Tuning a nanobody against a 4Fe-4S ferredoxin

The target was a 4Fe-4S ferredoxin from Nitrospinota, a member of a family of small iron-sulfur electron carriers.

Target sequence: MATIITEECINCGVCEPECPNGAISEGEDYYVIDPALCTECVGFHGEEACQEVCPVDCCIPDADRRESEEELLERAKTLHPDDSFPGLDELTAETSPIRNPDRKNANL

Starting nanobody (VHH): QLQLVESGGGLVQAGGSMRLSCAASGSGDTYFMGWHRQAPGKQRELVAAIVDDFIYYDDSVKGRFTISRDNTKNTVYLQMNSLKVEDTAVYYCARVVRDGRYEKYWGQGTQVTVSS

A model of the two together, with the target as the first chain:
């Protein structure tokens, strides 16, 4: 599922530089994540970087955008064609939040 | 690691003022200091916060509440002016420290009651 910023956002901006895909920008009322650029940090980290730094925990899974780990990994490769990524079967709790039971968003 | 103690709550008449304090014992690289409140039957909501150099206020308190800090006392304050009955709540302070990972700490809360 893509990550979404909710209306609880306080506009502090600390999440924007943490996104590996540049998916986060200022919106009209608060920060927004471009779902076409969001990989939920699959291929990069064991936690969604935006939620990890968010002081109000408003970077949560978007239930309306269900995407598989494979789809998210392929997006990461498409967005970063010069970078090296693990294969789907090589993802770990350190390189995919979906594999990490201890991530902040694990129960959402 | 970090303990937070709120003080300054109590009973005040509408239109009055009150200052809350949140003293921290312990240390850490604090990047978030905030005040939340929870009124009876409602969810806890963020009222004011300091995030590094950024200051936030909820629209319901803008112009009436001021958050501030005194780093020499490791204390954060909430000055509440022009209080309304709807400001009645338990007020909680919170901090997030940057210690490898981001860790959130809460105080036990202080009751603020605004009478008409």
């Amino acid at each position: 599922m893509a990550t979404i910023i909710t209306e609880e956002c306080i506009n502090c901006g600390v999440c924007e530089p943490e996104c590996p895909n540049g998916a986060i920008s200022e919106g009209e009322d608060y920060y927004v994540i471009d779902p076409a650029l969001c990989t939920e940090c699959v291929g990069f980290h064991g936690e969604e970087a935006c939620q990890e730094v968010c002081p109000v925990d408003c970077c949560i899974p978007d239930a309306d955008r269900r995407e598989s780990e494979e789809e998210l990994l392929e997006r990461a490769k498409t967005l970063h064609p010069d970078d090296s990524f693990p294969g789907l079967d090589e993802l770990t709790a350190e390189t995919s939040p979906i594999r990490n039971p201890d991530r902040k968003n694990a129960n959402l | 690691q970090l303990q937070l103690v709120e003080s300054g709550g109590g009973l005040v008449q509408a239109g009055g003022s009150m200052r809350l304090s949140c003293a921290a014992s312990g240390s850490g690289d604090t990047y978030f200091m905030g005040w939340h409140r929870q009124a009876p039957g409602k969810q806890r909501e963020l009222v004011a916060a300091i995030v590094d150099d950024f200051i936030y206020y909820d629209d319901s308190v803008k112009g009436r509440f001021t958050i501030s800090r005194d780093n020499t006392k490791n204390t954060v304050y909430l000055q509440m002016n022009s209080l309304k009955v709807e400001d009645t709540a338990v007020y909680y302070c919170a901090r997030v420290v940057r210690d490898g990972r981001y860790e959130k700490y809460w105080g036990q809360g202080t009751q603020v009651t605004v009478s008409s």

The site combined loop residues of the target, including I10, N11, C12 and P55, with helical E52 and V53. In the 116-residue binder, numbered sequentially rather than by an antibody scheme, Y31 and F32 of CDR1 lay against target P55. V51, F54 and Y56 of CDR2 covered target I10 to C12, while CDR3 reached target E47, E52, V53 and P55.

All structures and effects on binding described here came from computation, not experiment. Each variant was built on the working design, the best one up to that point.

1. With F32I and F54S, predicted binding dropped sharply. Binder F32 had rested on target P55, and F54 on target I10, N11 and C12. The variant could not be placed reliably, perhaps because two aromatic surfaces went at once, so the starting design stayed.

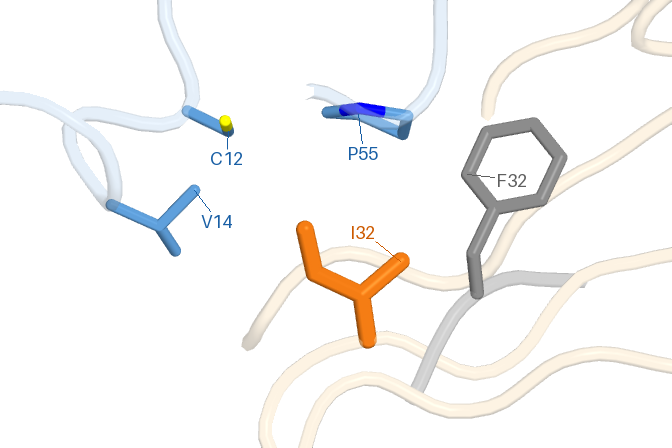
F32I near target C12, V14 and P55, with the old side chain gray, the new one orange and target residues blue. These views use one predicted model apiece and draw its polar contacts as dashes; some don't hold up in repeat predictions, and the text doesn't count them.

2. After V96K and E103P, computed affinity stood above that of the working design. Neither binder position had made steady contact, but K96 now hydrogen-bonded to the backbone of target E52, despite the like charge of target K104 nearby. P103 made no lasting contact. Binder Y31 gained packing on target V53, while R101 lost its salt bridge to target E47 and Y102 left target E52 and V53. The new contacts may have outweighed those losses, and both replacements were carried forward.

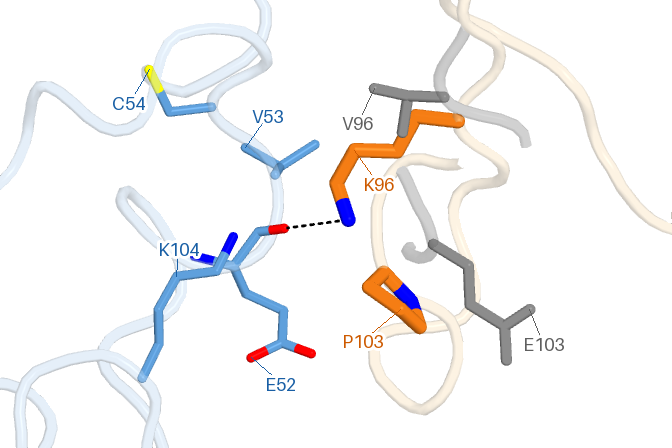
V96K and E103P with target E52, V53, C54 and K104.

3. D52M and F54N were expected to weaken the complex greatly. Binder D52 had only grazed target V14, whereas F54 had covered target I10 to C12. No dependable pose emerged, with the exchange of a ring for a small polar amide the likelier cause. Neither replacement was kept.

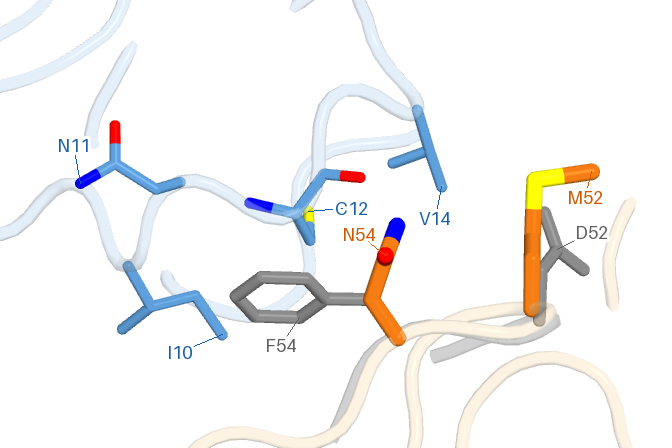
F54N and D52M laid onto the earlier pose, beside target I10, N11, C12 and V14.

4. The K96L and P103E pair seemed to do little to predicted binding. Leucine traded lysine's hydrogen bond for packing on target P55, and binder Y102 gained a hydrogen bond to target E18 and packing on E52 and V53. However, binder Y31 left target V14, and binder K104 lost its bond to the backbone of target P55. Gains and losses apparently cancelled, and the working design stayed.

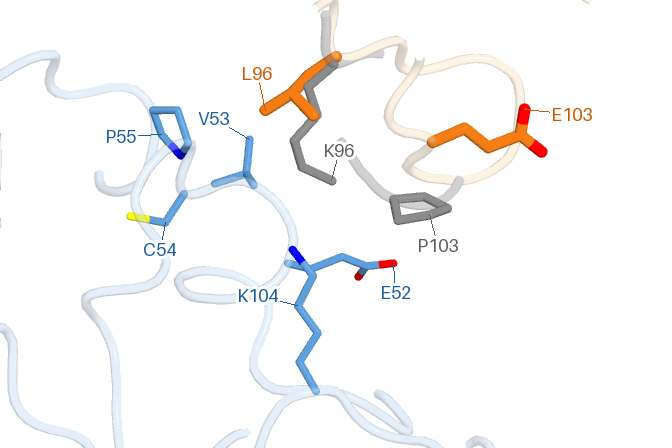
K96L and P103E with target E52, V53, P55 and K104.

5. The V51F and K104Y variant performed far worse than the working design in the model. Binder V51 had nestled against target C12, V14 and P55, and binder K104 had bonded to that proline's backbone. Crowding or loss of the bond could explain why no clear pose was found. The pair was dropped.

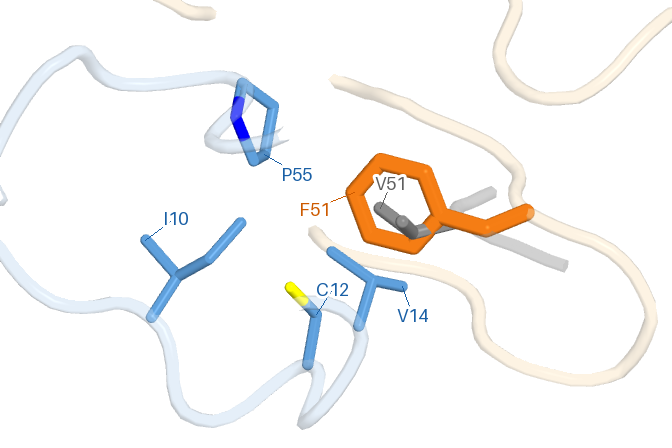
V51F beside target I10, C12, V14 and P55.

6. With F32Y and V51I in place, the binder was predicted to hold the target more loosely. Its Y32 still met target P55, and I51 kept target C12 and P55 but lost V14. Even these modest enlargements may have disturbed a close fit, and neither was retained.

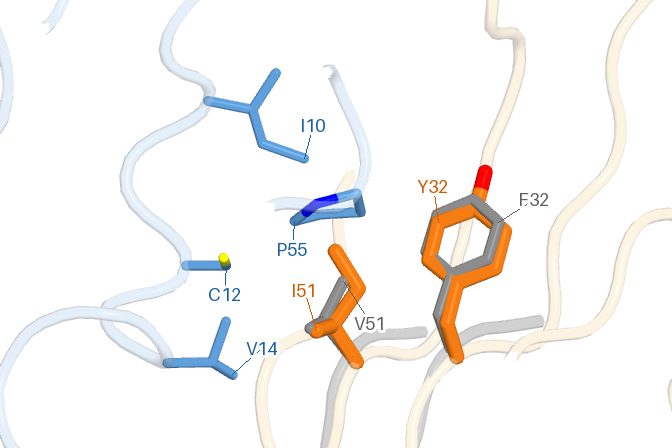
V51I and F32Y beside target I10, C12, V14 and P55.

7. Given Y31D and V51Y, modelled binding fell steeply. Binder Y31 had lain on target V14 and V53 and hydrogen-bonded to the V53 backbone. Aspartate probably suited those valines poorly, and tyrosine may have overfilled the space at binder position 51. The variant had no credible placement and was discarded.

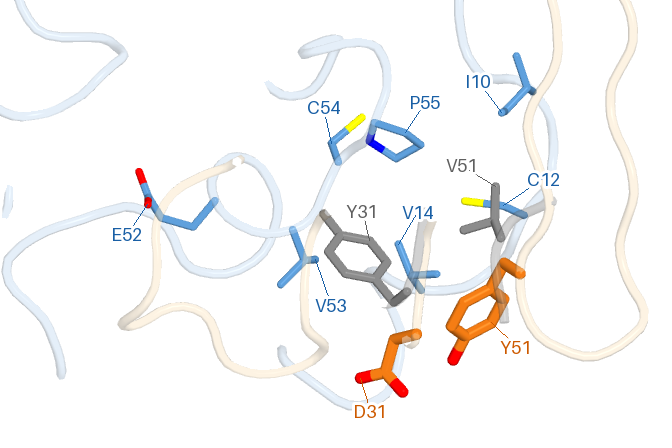
V51Y and Y31D with target C12, V14, V53 and P55.

8. After Y31L and D52V, predicted affinity stood below that of the working design, which was retained. Binder L31 still touched target V14 and V53 but lacked the hydrogen bond, while V52 merely brushed target V14, as aspartate had. This suggested a role for the tyrosine hydroxyl, although the pairing prevented a clean test.

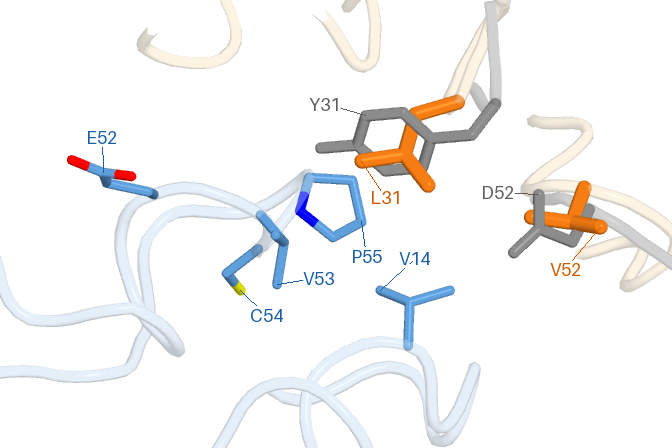
Y31L and D52V with target V14, E52, V53 and P55.

9. V51M and F54N were expected to destabilize the complex severely. The binder's valine and phenylalanine had both pressed on target C12, and a long flexible chain beside a polar amide presumably could not reproduce that surface. The pose became uncertain, and the pair was set aside.

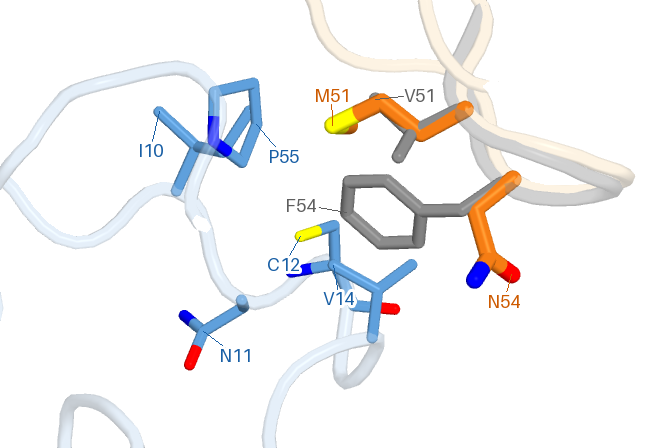
V51M and F54N laid onto the earlier pose, near target I10, N11, C12, V14 and P55.

10. The Y31H and Y56K change seemed to hurt badly in the model. The binder's tyrosines had covered target V14 and V53, and target I10, respectively. Histidine and charged lysine were plausibly poorer partners for these nonpolar side chains, but no reliable pose could confirm it. Neither was kept.

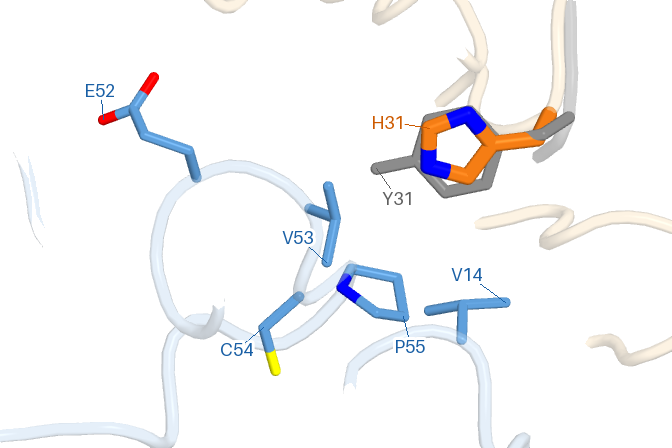
Y31H beside target V14, E52, V53 and P55.

11. The V51L and G100K variant was predicted to perform far worse than the working design. Leucine may have fitted poorly against target C12, V14 and P55. Binder G100 had only skimmed target E52, though replacing glycine can also restrict a loop. No convincing pose resulted, and the working design stood.

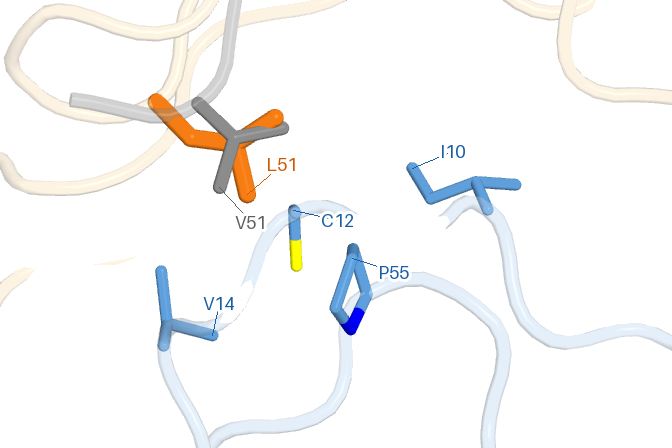
V51L beside target I10, C12, V14 and P55.

12. Carrying F54Y and Y56I, the binder was computed to bind far more loosely. Both original rings had contacted target I10. One gained a hydroxyl and the other gave way to a branched chain, and either might have spoiled the fit. The variant lacked a trustworthy pose and was dropped.

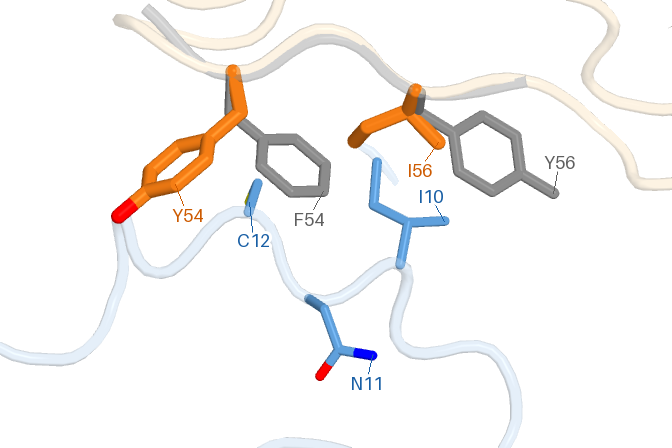
F54Y and Y56I laid onto the earlier pose, near target I10, N11 and C12.

13. With F54L and Y56H, predicted binding plunged. Leucine kept binder position 54 nonpolar but offered target I10 to C12 no flat face, and histidine put a smaller, more polar ring by I10. Either could explain the unresolved pose, and neither went forward.

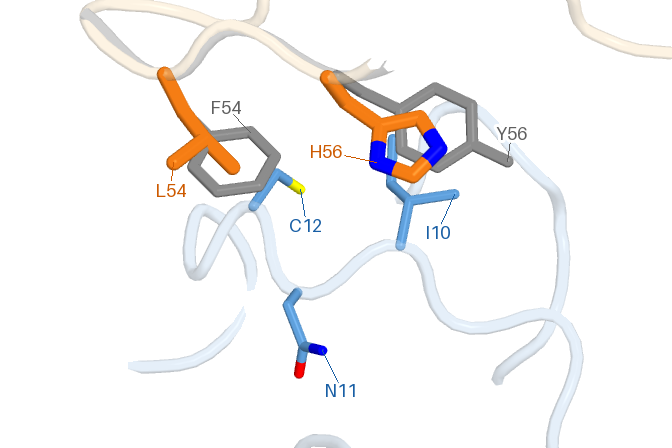
F54L and Y56H laid onto the earlier pose, near target I10, N11 and C12.

14. After V51M and G100H, computed affinity stood far below that of the working design. As in variant 11, the binder lost both its compact valine against target C12 and its glycine near target E52. Without a secure pose the effects could not be separated, and the pair was discarded.

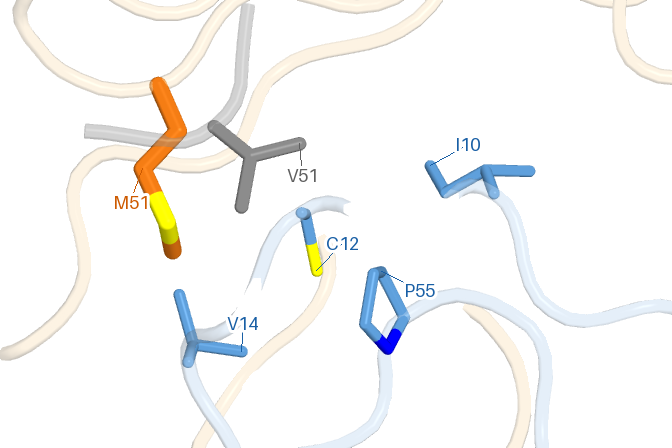
V51M laid onto the earlier pose, near target I10, C12, V14 and P55.

15. Y31M and V51P were expected to weaken the complex drastically. Methionine lacked tyrosine's hydroxyl for bonding to target V53, and proline may have distorted the binder's backbone opposite target C12. No arrangement was well supported, so the working design remained.

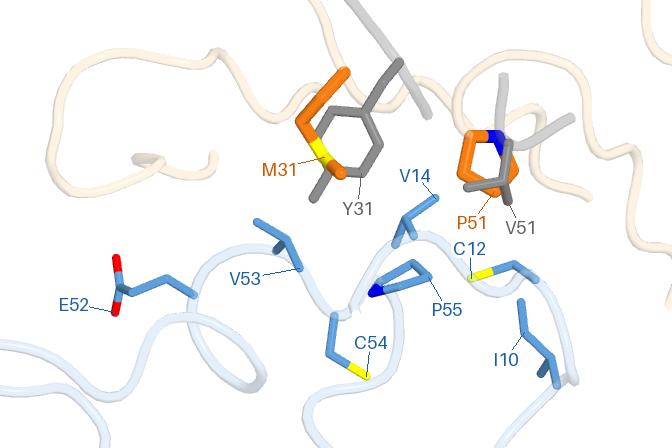
Y31M and V51P with target C12, V14, V53 and P55.

16. The Y56F and R101K change seemed to help greatly in the model. Binder F56 stayed on target I10, where a purely nonpolar ring may have been the better match. R101 had grazed target E52, whereas K101 made no steady contact. Elsewhere, binder K96 gained packing on target P55, and Y102 gained a hydrogen bond to target E18 and packing on E52. The benefit could have come from the ring, a resettled CDR3 or both. Both replacements entered the working design.

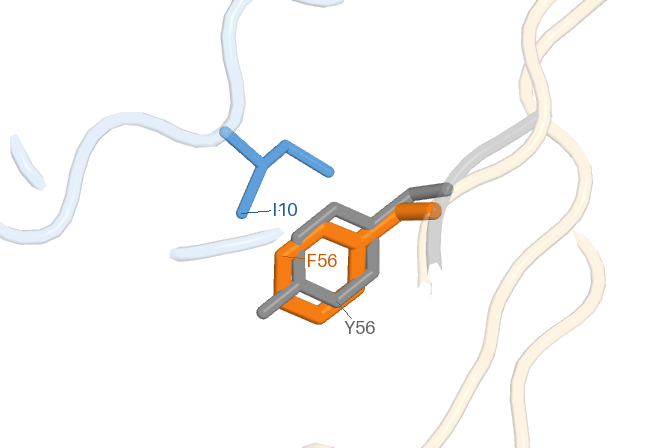
Y56F beside target I10.

17. The V51L and F54N variant performed far worse than the new working design in the prediction. Binder V51 had by now touched only target C12, while F54 still spanned target I10 to C12. Reshaping that shared surface again gave no reliable pose, and the pair was rejected.

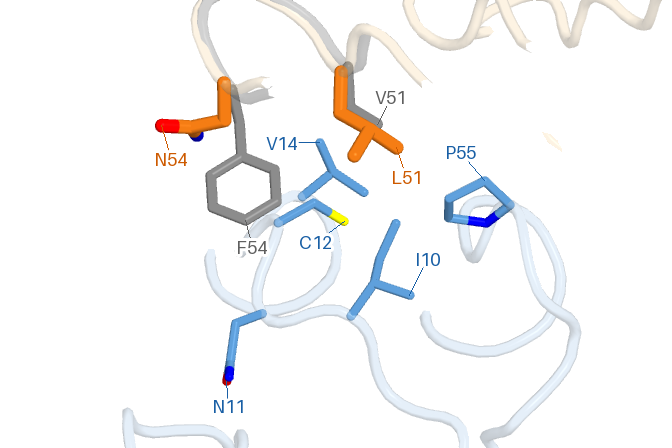
V51L and F54N laid onto the earlier pose, near target I10, N11, C12, V14 and P55.

18. With F54V and Y102M, the binder was predicted to grip far more weakly. It gave up the ring over target I10 to C12 and the tyrosine that bonded to target E18 and lay on E52 and V53. Weakening two patches at once probably explained the uncertain placement. Neither replacement was retained.

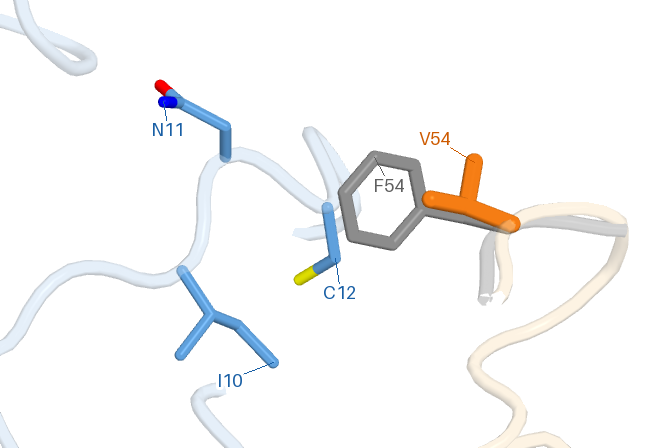
F54V beside target I10, N11 and C12.

19. Given F32Y and F56I, modelled binding dropped heavily. The binder's rings had rested on target P55 and I10, and no dependable pose remained. Y32 had permitted a pose in variant 6, whereas I56 had also accompanied its loss in variant 12, hinting that position 56 needed its ring. The working design was unchanged.

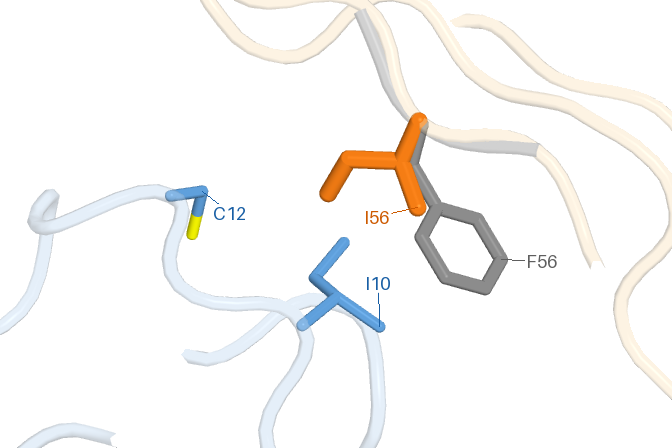
F56I beside target I10 and C12.

The best design overall was variant 16, carrying Y56F, V96K, R101K and E103P. Its predicted binding was far better than that of the start, with moderate confidence in the modelled interface.

Final sequence: QLQLVESGGGLVQAGGSMRLSCAASGSGDTYFMGWHRQAPGKQRELVAAIVDDFIFYDDSVKGRFTISRDNTKNTVYLQMNSLKVEDTAVYYCARKVRDGKYPKYWGQGTQVTVSS

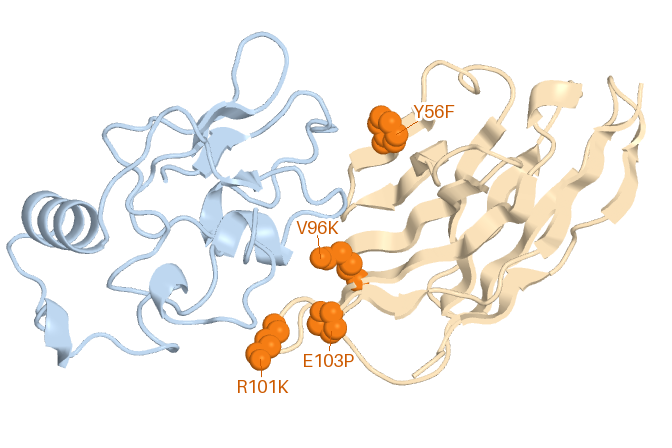
The whole final complex, with the target pale blue, the binder pale orange and side chains that differ from the start as orange spheres.

The predictions favored a closely fitted nonpolar face over target I10 to C12, made of binder V51, F54 and F56 with framework L46. Beside it, they favored binder F32 on target P55 and a tyrosine at 31, able both to cover target V14 and V53 and to bond to the V53 backbone. In CDR3, binder Y102 reached target E18, and lysines at 96 and 104 bonded to the backbones of target E52 and P55, although leucine at 96 did about as well when paired with E103.

Because replacements came in pairs, preferences at single positions remained inferences. Still, every variant that altered binder Y31, F32, V51 or F54 was predicted to bind worse. The modelling argued against larger side chains or proline at 51, against lysine, histidine or isoleucine at 56, and against giving up the tyrosine at 31 or the phenylalanines at 32 and 54.